A proline in a loop of the target, a CHRD domain-containing protein, lay at the centre of this site, with three side chains of a 94-residue minibinder gathered against it. All structures here were modelled, so every effect on binding is a prediction rather than a measurement.

Target sequence: MTPLPTLFRASLLATAMVFAGCSSTPMMNATPTTMATQTFRATLSAAAEVPSNASPGTGTMEATFDKGSSVLKWRVTYSGLTGPATMAHFHGPAMPGANAGVVVPFPSAASPAEGSATLTPAQVTDLMAGKWYVNIHTAQNPGGEIRGQVLAN

Starting binder: MVRKEIDLDDGKITIALELYEFIDKKTGKKRYKVVIKKNIYGILASGKFYFSNLEQFNKRVEALEKQFKNNFSDFSKPLKLLDWLKEEVRKRIQ

Modelled complex:
């Protein structure tokens, strides 16, 4: 939905007319419309997995959520895994120490893993509340090798 | 851009691959992007990767093959989709 029609009220009747010389000034909305974004980070480690494991793997995630489009864009980099990544996901809702189901599967899990998804309002609520985590799976750790909570920054 | 899509479960699971060719503004050299679009029971996600040569491309495709084999019980159509992508890249990099 384009936001402009929502803010245009009964004054939209002049579809083909130029507002030259009308003494009623068009309501210039002096308030600039700024696309609001929220950034997130995660630090992925084996200690953060449930159950934890001994993998030396580490990773980081950066993400930007565009409130206007509801699109989350992410980039995850990692190294030191026990083998190639088999899957990567966002999971939620869960706090550290608990597991949750998949909310967004990554279409490509190899590092750098970049992607985007349009989120539902319920997903945005959980994400904003710090209840999402990101993790990377391998054959040796099919339930997850490295994990990090997704936190606003 | 060229695109191919496969349907794995009556519209409930679909995968599309898109191949883009462009000029990298910093180097002036030709580069490529693959976009992977998945719909899995209404969960929509896109992934992407870039490459400039066959070595980089082959590494990413090998990773995708392993993901498809791990993630789909019948991965014959996903692998055929990757074969299509390999041919499209071969046409352009040669």
């Amino acid at each position: 939905m384009t936001p402009l029609p929502t803010l245009f009220r009964a004054s939209l009747l002049a579809t083909a007319m130029v507002f030259a010389g009308c003494s009623s000034t068009p309501m210039m909305n002096a308030t600039p419309t700024t696309m609001a974004t929220q950034t997130f980070r995660a630090t992925l480690s084996a200690a953060a997995e449930v159950p934890s494991n001994a993998s030396p793997g580490t990773g980081t995630m950066e993400a930007t959520f565009d409130k206007g489009s509801s699109v989350l864009k992410w980039r995850v980099t990692y190294s030191g895994l026990t083998g190639p990544a088999t899957m990567a996901h966002f999971h939620g809702p869960a706090m550290p120490g608990a597991n949750a189901g998949v909310v967004v599967p990554f279409p490509s899990a190899a590092s750098p893993a970049e992607g985007s998804a349009t989120l539902t309002p319920a997903q945005v609520t959980d994400l904003m509340a710090g209840k999402w985590y990101v993790n990377i799976h391998t054959a040796q750790n099919p339930g997850g090798e490295i994990r990090g909570q997704v936190l606003a920054n | 851009m060229v695109r191919k899509e496969i349907d794995l479960d009556d519209g409930k699971i679909t995968i599309a691959l898109e191949l883009y060719e462009f000029i990298d503004k910093k180097t002036g050299k030709k580069r490529y992007k693959v976009v992977i679009k998945k719909n899995i029971y209404g969960i929509l996600a896109s992934g992407k990767f870039y490459f400039s040569n066959l070595e980089q491309f082959n590494k990413r495709v090998e990773a995708l093959e392993k993901q498809f084999k791990n993630n789909f019980s019948d991965f014959s159509k996903p692998l055929k989709l990757l074969d299509w992508l390999k041919e499209e890249v071969r046409k352009r990099i040669q």

That proline, Pro107, met binder residues Ile36 and Lys38 from strand 3 and Ala45 from strand 4. Strand 4 also paired with a target strand, through backbone hydrogen bonds from Ser46 and Lys48 to target Ser116 and Glu114. The binder's helix 1 ran past the target loop from Ser108 to Pro112 and reached target Thr86. All edits below were to the binder.

## Round 1: positions 38, 60 and 70

The first variant was p.Lys38Met + p.Arg60Trp + p.Asn70Ser. Lys38 had rested on target Pro107 and Asn70 on Thr86, while Arg60 had hydrogen-bonded to target Ser108 and the backbone of Ala110 and Pro112. Judged against the start, the variant's predicted hold was firmer, and it became the running best.

Met38 and Ser70 kept their predecessors' partners, and Trp60 retained only the bond to Ser108. The contacts did not explain the gain, though removing a charge beside the nonpolar proline ring may have helped.

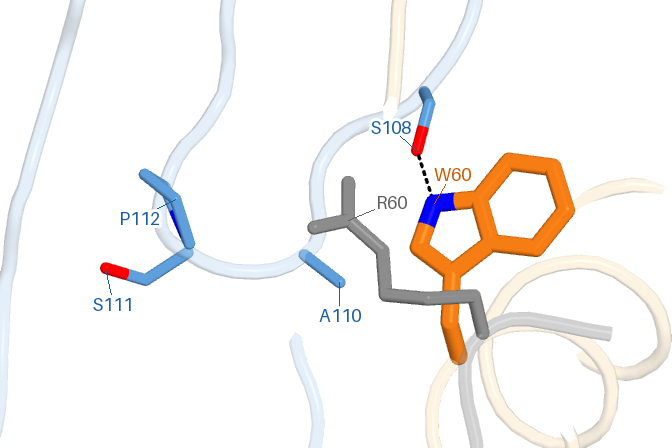
The p.Arg60Trp edit beside target Ser108, Ala110, Ser111 and Pro112, with the old side chain gray, the new one orange and target residues blue. These views use one predicted model apiece and draw its polar contacts as dashes; the discussion ignores those that don't recur across predictions.

## Round 2: position 66

In the helix, p.Lys66Leu replaced a lysine that only grazed target Pro84. For this variant, the computed affinity improved, and the edit was carried forward.

Leu66 settled against both Pro84 and Thr86 of the target, although binder Leu64 lost its contact with Ser108. A proline ring and a threonine methyl offer a small hydrophobic patch, which leucine probably covered better than a flexible, charged lysine.

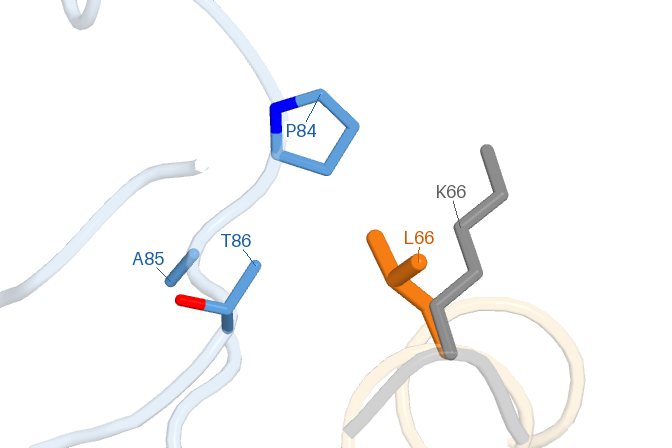
The p.Lys66Leu edit with target Pro84, Ala85 and Thr86.

## Round 3: positions 36 and 48

Next came p.Ile36Phe + p.Lys48Gln. In the running best, Ile36 touched target Pro107 and Ser108, and Lys48 lay along Glu114 while bonding to its backbone. In the model, the pair appeared to leave the binder far worse at binding, and it was set aside.

The pose shifted. Phe36 touched only Pro107, Gln48 kept the backbone bond and added another hydrogen bond to Glu114, and binder Gln67 lost its bond to the backbone of target Phe106. The ring may have crowded the interface, or the lysine's charge may have been missed beside the glutamate; this round could not separate the two.

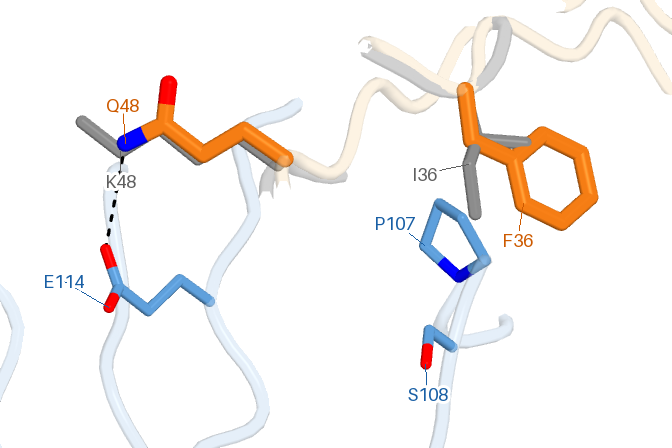
The p.Ile36Phe + p.Lys48Gln edits with target Pro107, Ser108 and Glu114.

## Round 4: positions 45 and 47

On strand 4, p.Ala45Lys + p.Gly47Ser changed an alanine that sat against target Pro107 and a glycine that skimmed Pro107, Glu114 and Gly115. The double edit severely compromised predicted affinity and was dropped.

The variant could not be placed reliably, so there were no new contacts to read. Larger side chains plausibly lacked room where the strand approached the target so closely, but either edit could have been responsible.

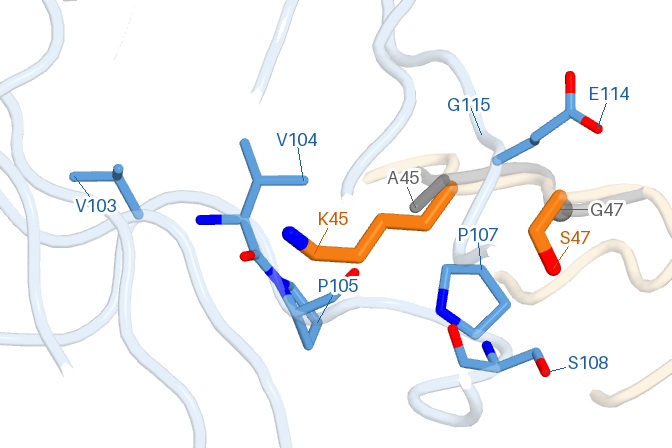
The p.Ala45Lys + p.Gly47Ser variant laid onto the earlier design's pose, near target Pro105, Pro107, Glu114 and Gly115.

## Round 5: position 70

With p.Ser70Asn, a helix serine touching target Thr86 returned to the starting residue. After the edit, modelled affinity was about the same, and the running best kept serine.

Asn70 also met Thr86, while binder Ile36 lost touch with target Ser108. The tie suggested that position 70 had contributed little in round 1.

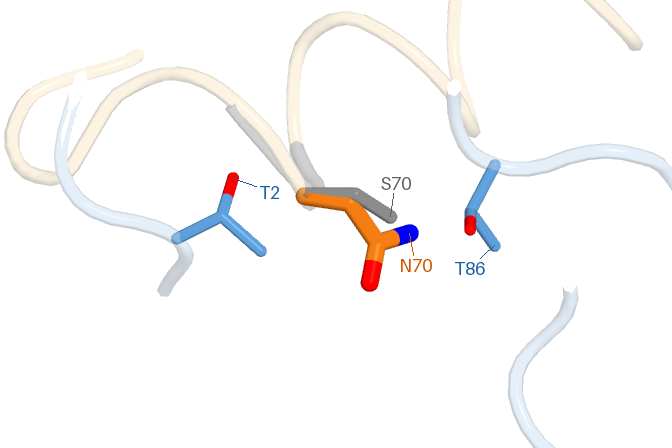
The p.Ser70Asn edit near target Thr2 and Thr86, with the old binder laid onto the new pose.

## Round 6: positions 38 and 60

The pair p.Met38Gln + p.Trp60Arg replaced the methionine on target Pro107 and the tryptophan bonded to Ser108. This variant was a keeper, predicted to bind better, and became the running best.

Gln38 stayed on Pro107. Arg60 bonded to Ser108, lay against Ala110 and recovered the bonds to the backbone of Ala110 and Pro112, while binder Gln67 gained contact with target Ala109. Arginine can donate hydrogen bonds to several loop oxygens at once, whereas tryptophan has a single side-chain donor. That was an attractive explanation, though the glutamine may have shared the credit.

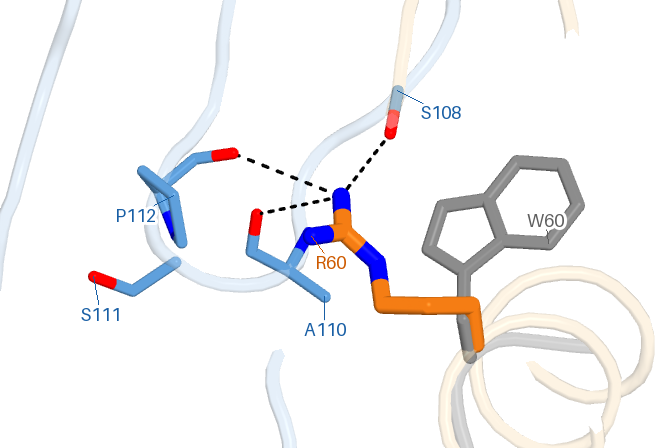
The p.Trp60Arg edit near target Ser108, Ala110, Ser111 and Pro112, with the old binder laid onto the new pose.

## Round 7: positions 40, 43 and 64

This round combined p.Ile40Val + p.Ile43Thr + p.Leu64Met. Ile40 had leaned on target Phe8, Ile43 had brushed Val103 and Pro105, and Leu64 had just reached Pro107. Against the running best, the predicted hold was neither firmer nor looser, and none of the edits was kept.

Val40 left Phe8 and grazed Pro105, Thr43 met target Val104, and Met64 had no consistent partner. Binder Gln67 also lost its packing against target Ser108 and Ala109. These changes were either minor or offset one another.

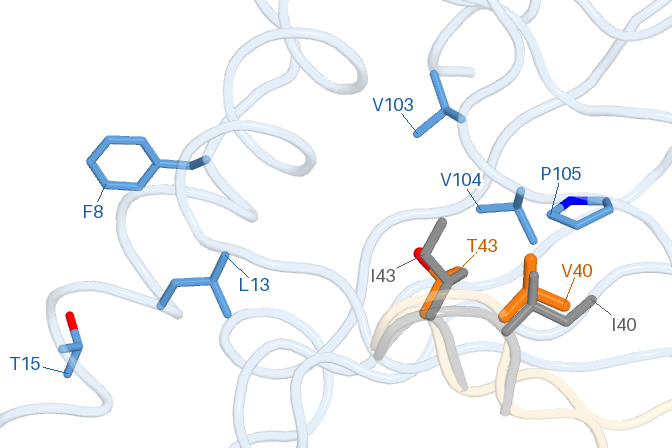
The p.Ile40Val + p.Ile43Thr edits with target Phe8, Val103, Val104 and Pro105.

## Round 8: positions 64 and 66

Two helix leucines changed in p.Leu64Phe + p.Leu66Ala, the first in marginal contact with target Pro107 and the second covering Pro84 and Thr86. For this variant, expected affinity declined, so both leucines stayed.

Phe64 reached target Ser108, but Ala66 made no lasting contact, and binder Gln67 no longer packed against Ser108 and Ala109. That last change had been tolerated in round 7, so uncovering the Pro84 patch seemed the likelier cause, although a cost from Phe64 could not be excluded.

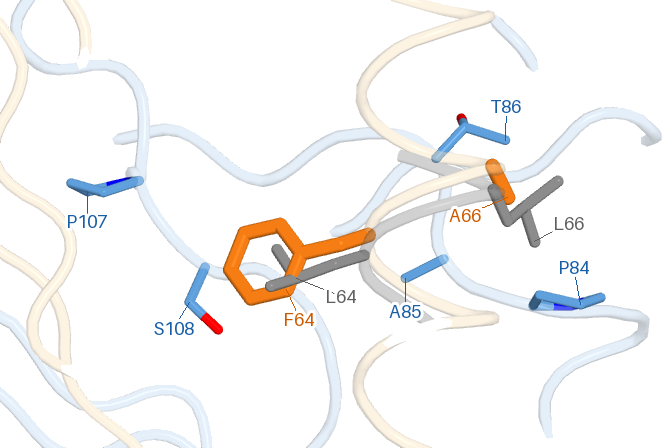
The p.Leu64Phe + p.Leu66Ala edits with target Pro84, Thr86, Pro107 and Ser108.

## Round 9: positions 36, 40 and 66

In p.Ile36Phe + p.Ile40Met + p.Leu66His, the outgoing isoleucines had touched target Pro107 and Phe8 respectively, and the leucine Pro84 and Thr86. In the model, the trio appeared to leave the binder worse at binding, and it was not adopted.

Phe36 and His66 kept those partners, while Met40 traded Phe8 for a glancing contact with Pro105. Binder Asn71 gained a bond to the backbone of Thr86, and Gln67 lost its bond to target Phe106, as in the other Phe36 variant. Bulk at 36 or polarity at 66 could have accounted for the decline, but neither was tested alone.

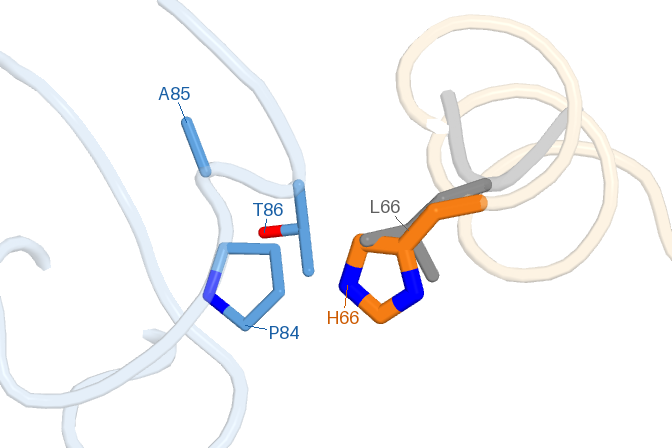
The p.Leu66His edit with target Pro84, Ala85 and Thr86.

## Round 10: position 45

The edit p.Ala45Ser added a hydroxyl to the small side chain facing target Pro107. It spared predicted affinity without raising it, and alanine remained.

Ser45 held the proline contact and hydrogen-bonded to the backbone of target Pro105. The new bond perhaps only repaid the cost of taking the hydroxyl out of water.

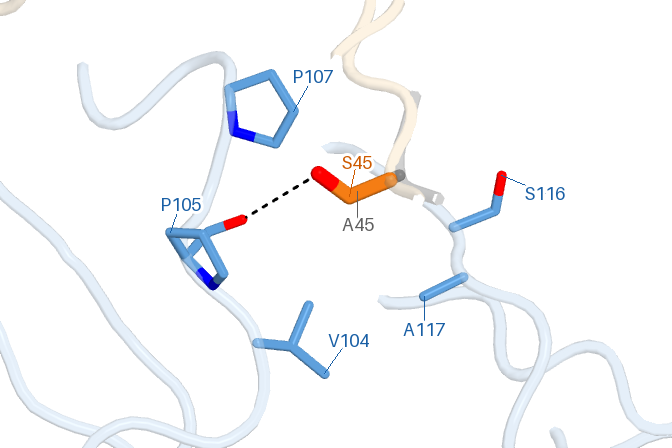
The p.Ala45Ser edit with target Val104, Pro105, Pro107, Ser116 and Ala117.

## Round 11: position 44

On strand 4, p.Leu44His replaced a residue whose backbone paired with that of target Thr118. Afterwards, computed affinity was essentially the same, and the running best stood.

His44 only brushed target Ala117 and Thr118, and binder Gln67 lost its packing against Ser108 and Ala109. This end of the strand pairing apparently could loosen at little cost.

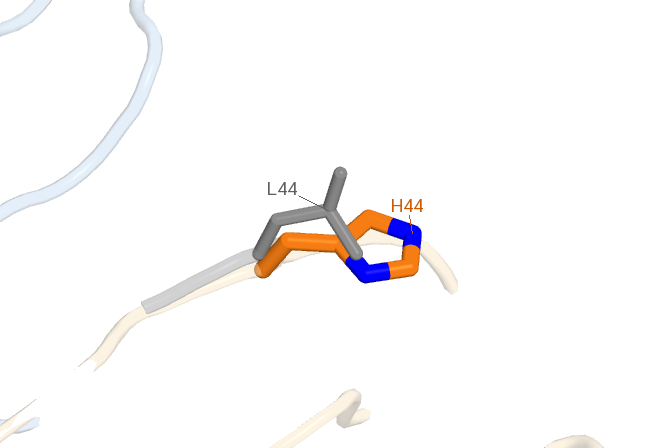
The p.Leu44His edit, with no target residue close enough to be drawn.

## Round 12: position 38

With p.Gln38Leu, a nonpolar side chain replaced the amide resting on target Pro107. The prediction was no gain and no loss, so glutamine stayed.

Leu38 made the same contact. The proline probably needed only some aliphatic surface here, which glutamine's methylenes could also supply.

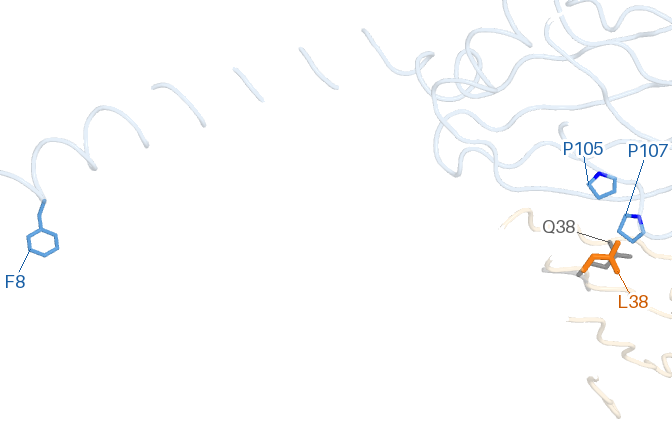
The p.Gln38Leu edit with target Phe8, Pro105 and Pro107.

## Round 13: positions 41 and 44

The pair p.Tyr41Phe + p.Leu44Tyr changed a loop tyrosine with no stable target contact and the leucine paired with target Thr118. Compared with the running best, the modelled grip was neither tighter nor looser, and neither edit was retained.

Phe41 likewise found no partner, Tyr44 skimmed target Ala117 and Thr118, and binder Gln67 lost its packing against Ala109. Both edited side chains seemed peripheral to the interface.

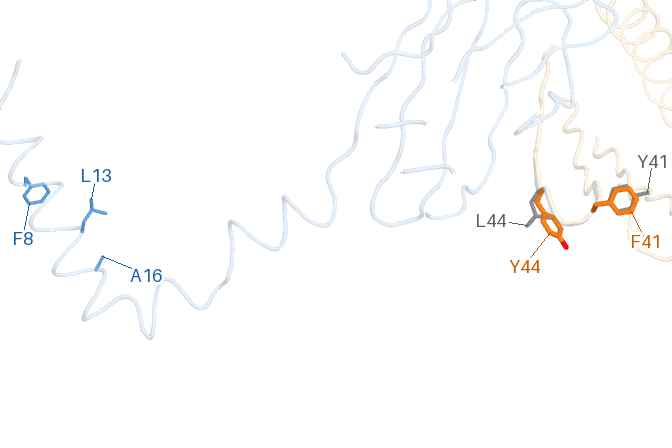
The p.Tyr41Phe + p.Leu44Tyr edits with target Phe8, Leu13 and Ala16.

## Round 14: position 40

On its own, p.Ile40Val trimmed one carbon from the side chain touching target Phe8. Predicted affinity held steady, and isoleucine was kept.

Val40 had no persistent target contact, which implied that reaching Phe8 from this position was worth little.

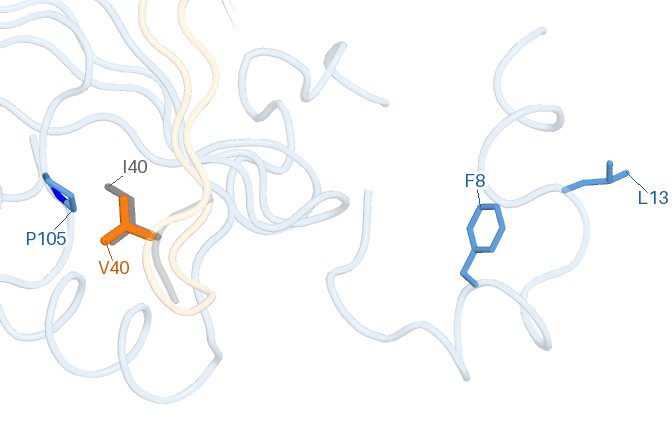
The p.Ile40Val edit with target Phe8, Leu13 and Pro105.

## Round 15: position 70

The edit p.Ser70Met put a longer, nonpolar side chain where serine met target Thr86. In the model, it appeared to leave the binder no better or worse at binding, and serine remained.

Met70 touched Thr86 just as serine and asparagine had, suggesting a contact largely indifferent to side-chain chemistry.

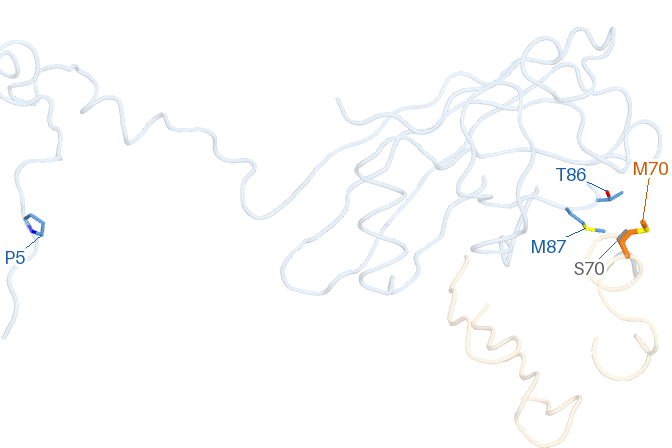
The p.Ser70Met edit with target Pro5, Thr86 and Met87.

## The overall picture

The best design was the one from round 6, which differed from the start by p.Lys38Gln + p.Lys66Leu + p.Asn70Ser. It was predicted to bind far better than the start, with a confidently modelled interface.

Final binder: MVRKEIDLDDGKITIALELYEFIDKKTGKKRYKVVIKQNIYGILASGKFYFSNLEQFNKRVEALELQFKSNFSDFSKPLKLLDWLKEEVRKRIQ

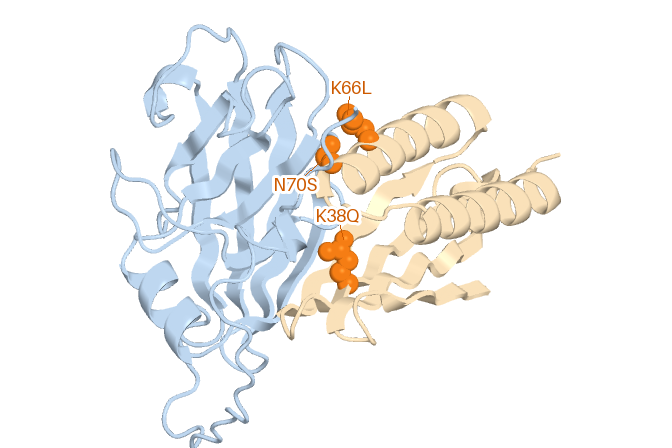
The whole final complex, with the target pale blue, the binder pale orange and the side chains that differ from the start as orange spheres.

The predictions favored a binder that paired strand 4 with the backbone of target Glu114 and Ser116 and surrounded target Pro107 with modest side chains: isoleucine at 36, glutamine or leucine at 38, and alanine or serine at 45. On the helix, they favored leucine at 66 over target Pro84 and Thr86, the only gain traced to a single edit. The best design also held the target loop through hydrogen bonds from Arg60 and Gln67, though neither residue's share was isolated. Binder positions 40, 41, 43, 44 and 70 had latitude.

The changes to avoid, each seen only in combination, were phenylalanine at 36, alanine or histidine at 66, and lysine at 45 with serine at 47. Glutamine at 48, phenylalanine at 64 and methionine at 40 also appeared only in variants predicted to bind worse. Overall, the models preferred a close, uncrowded fit around Pro107, hydrogen-bond donors for the loop beyond it, and an aliphatic cover for Pro84.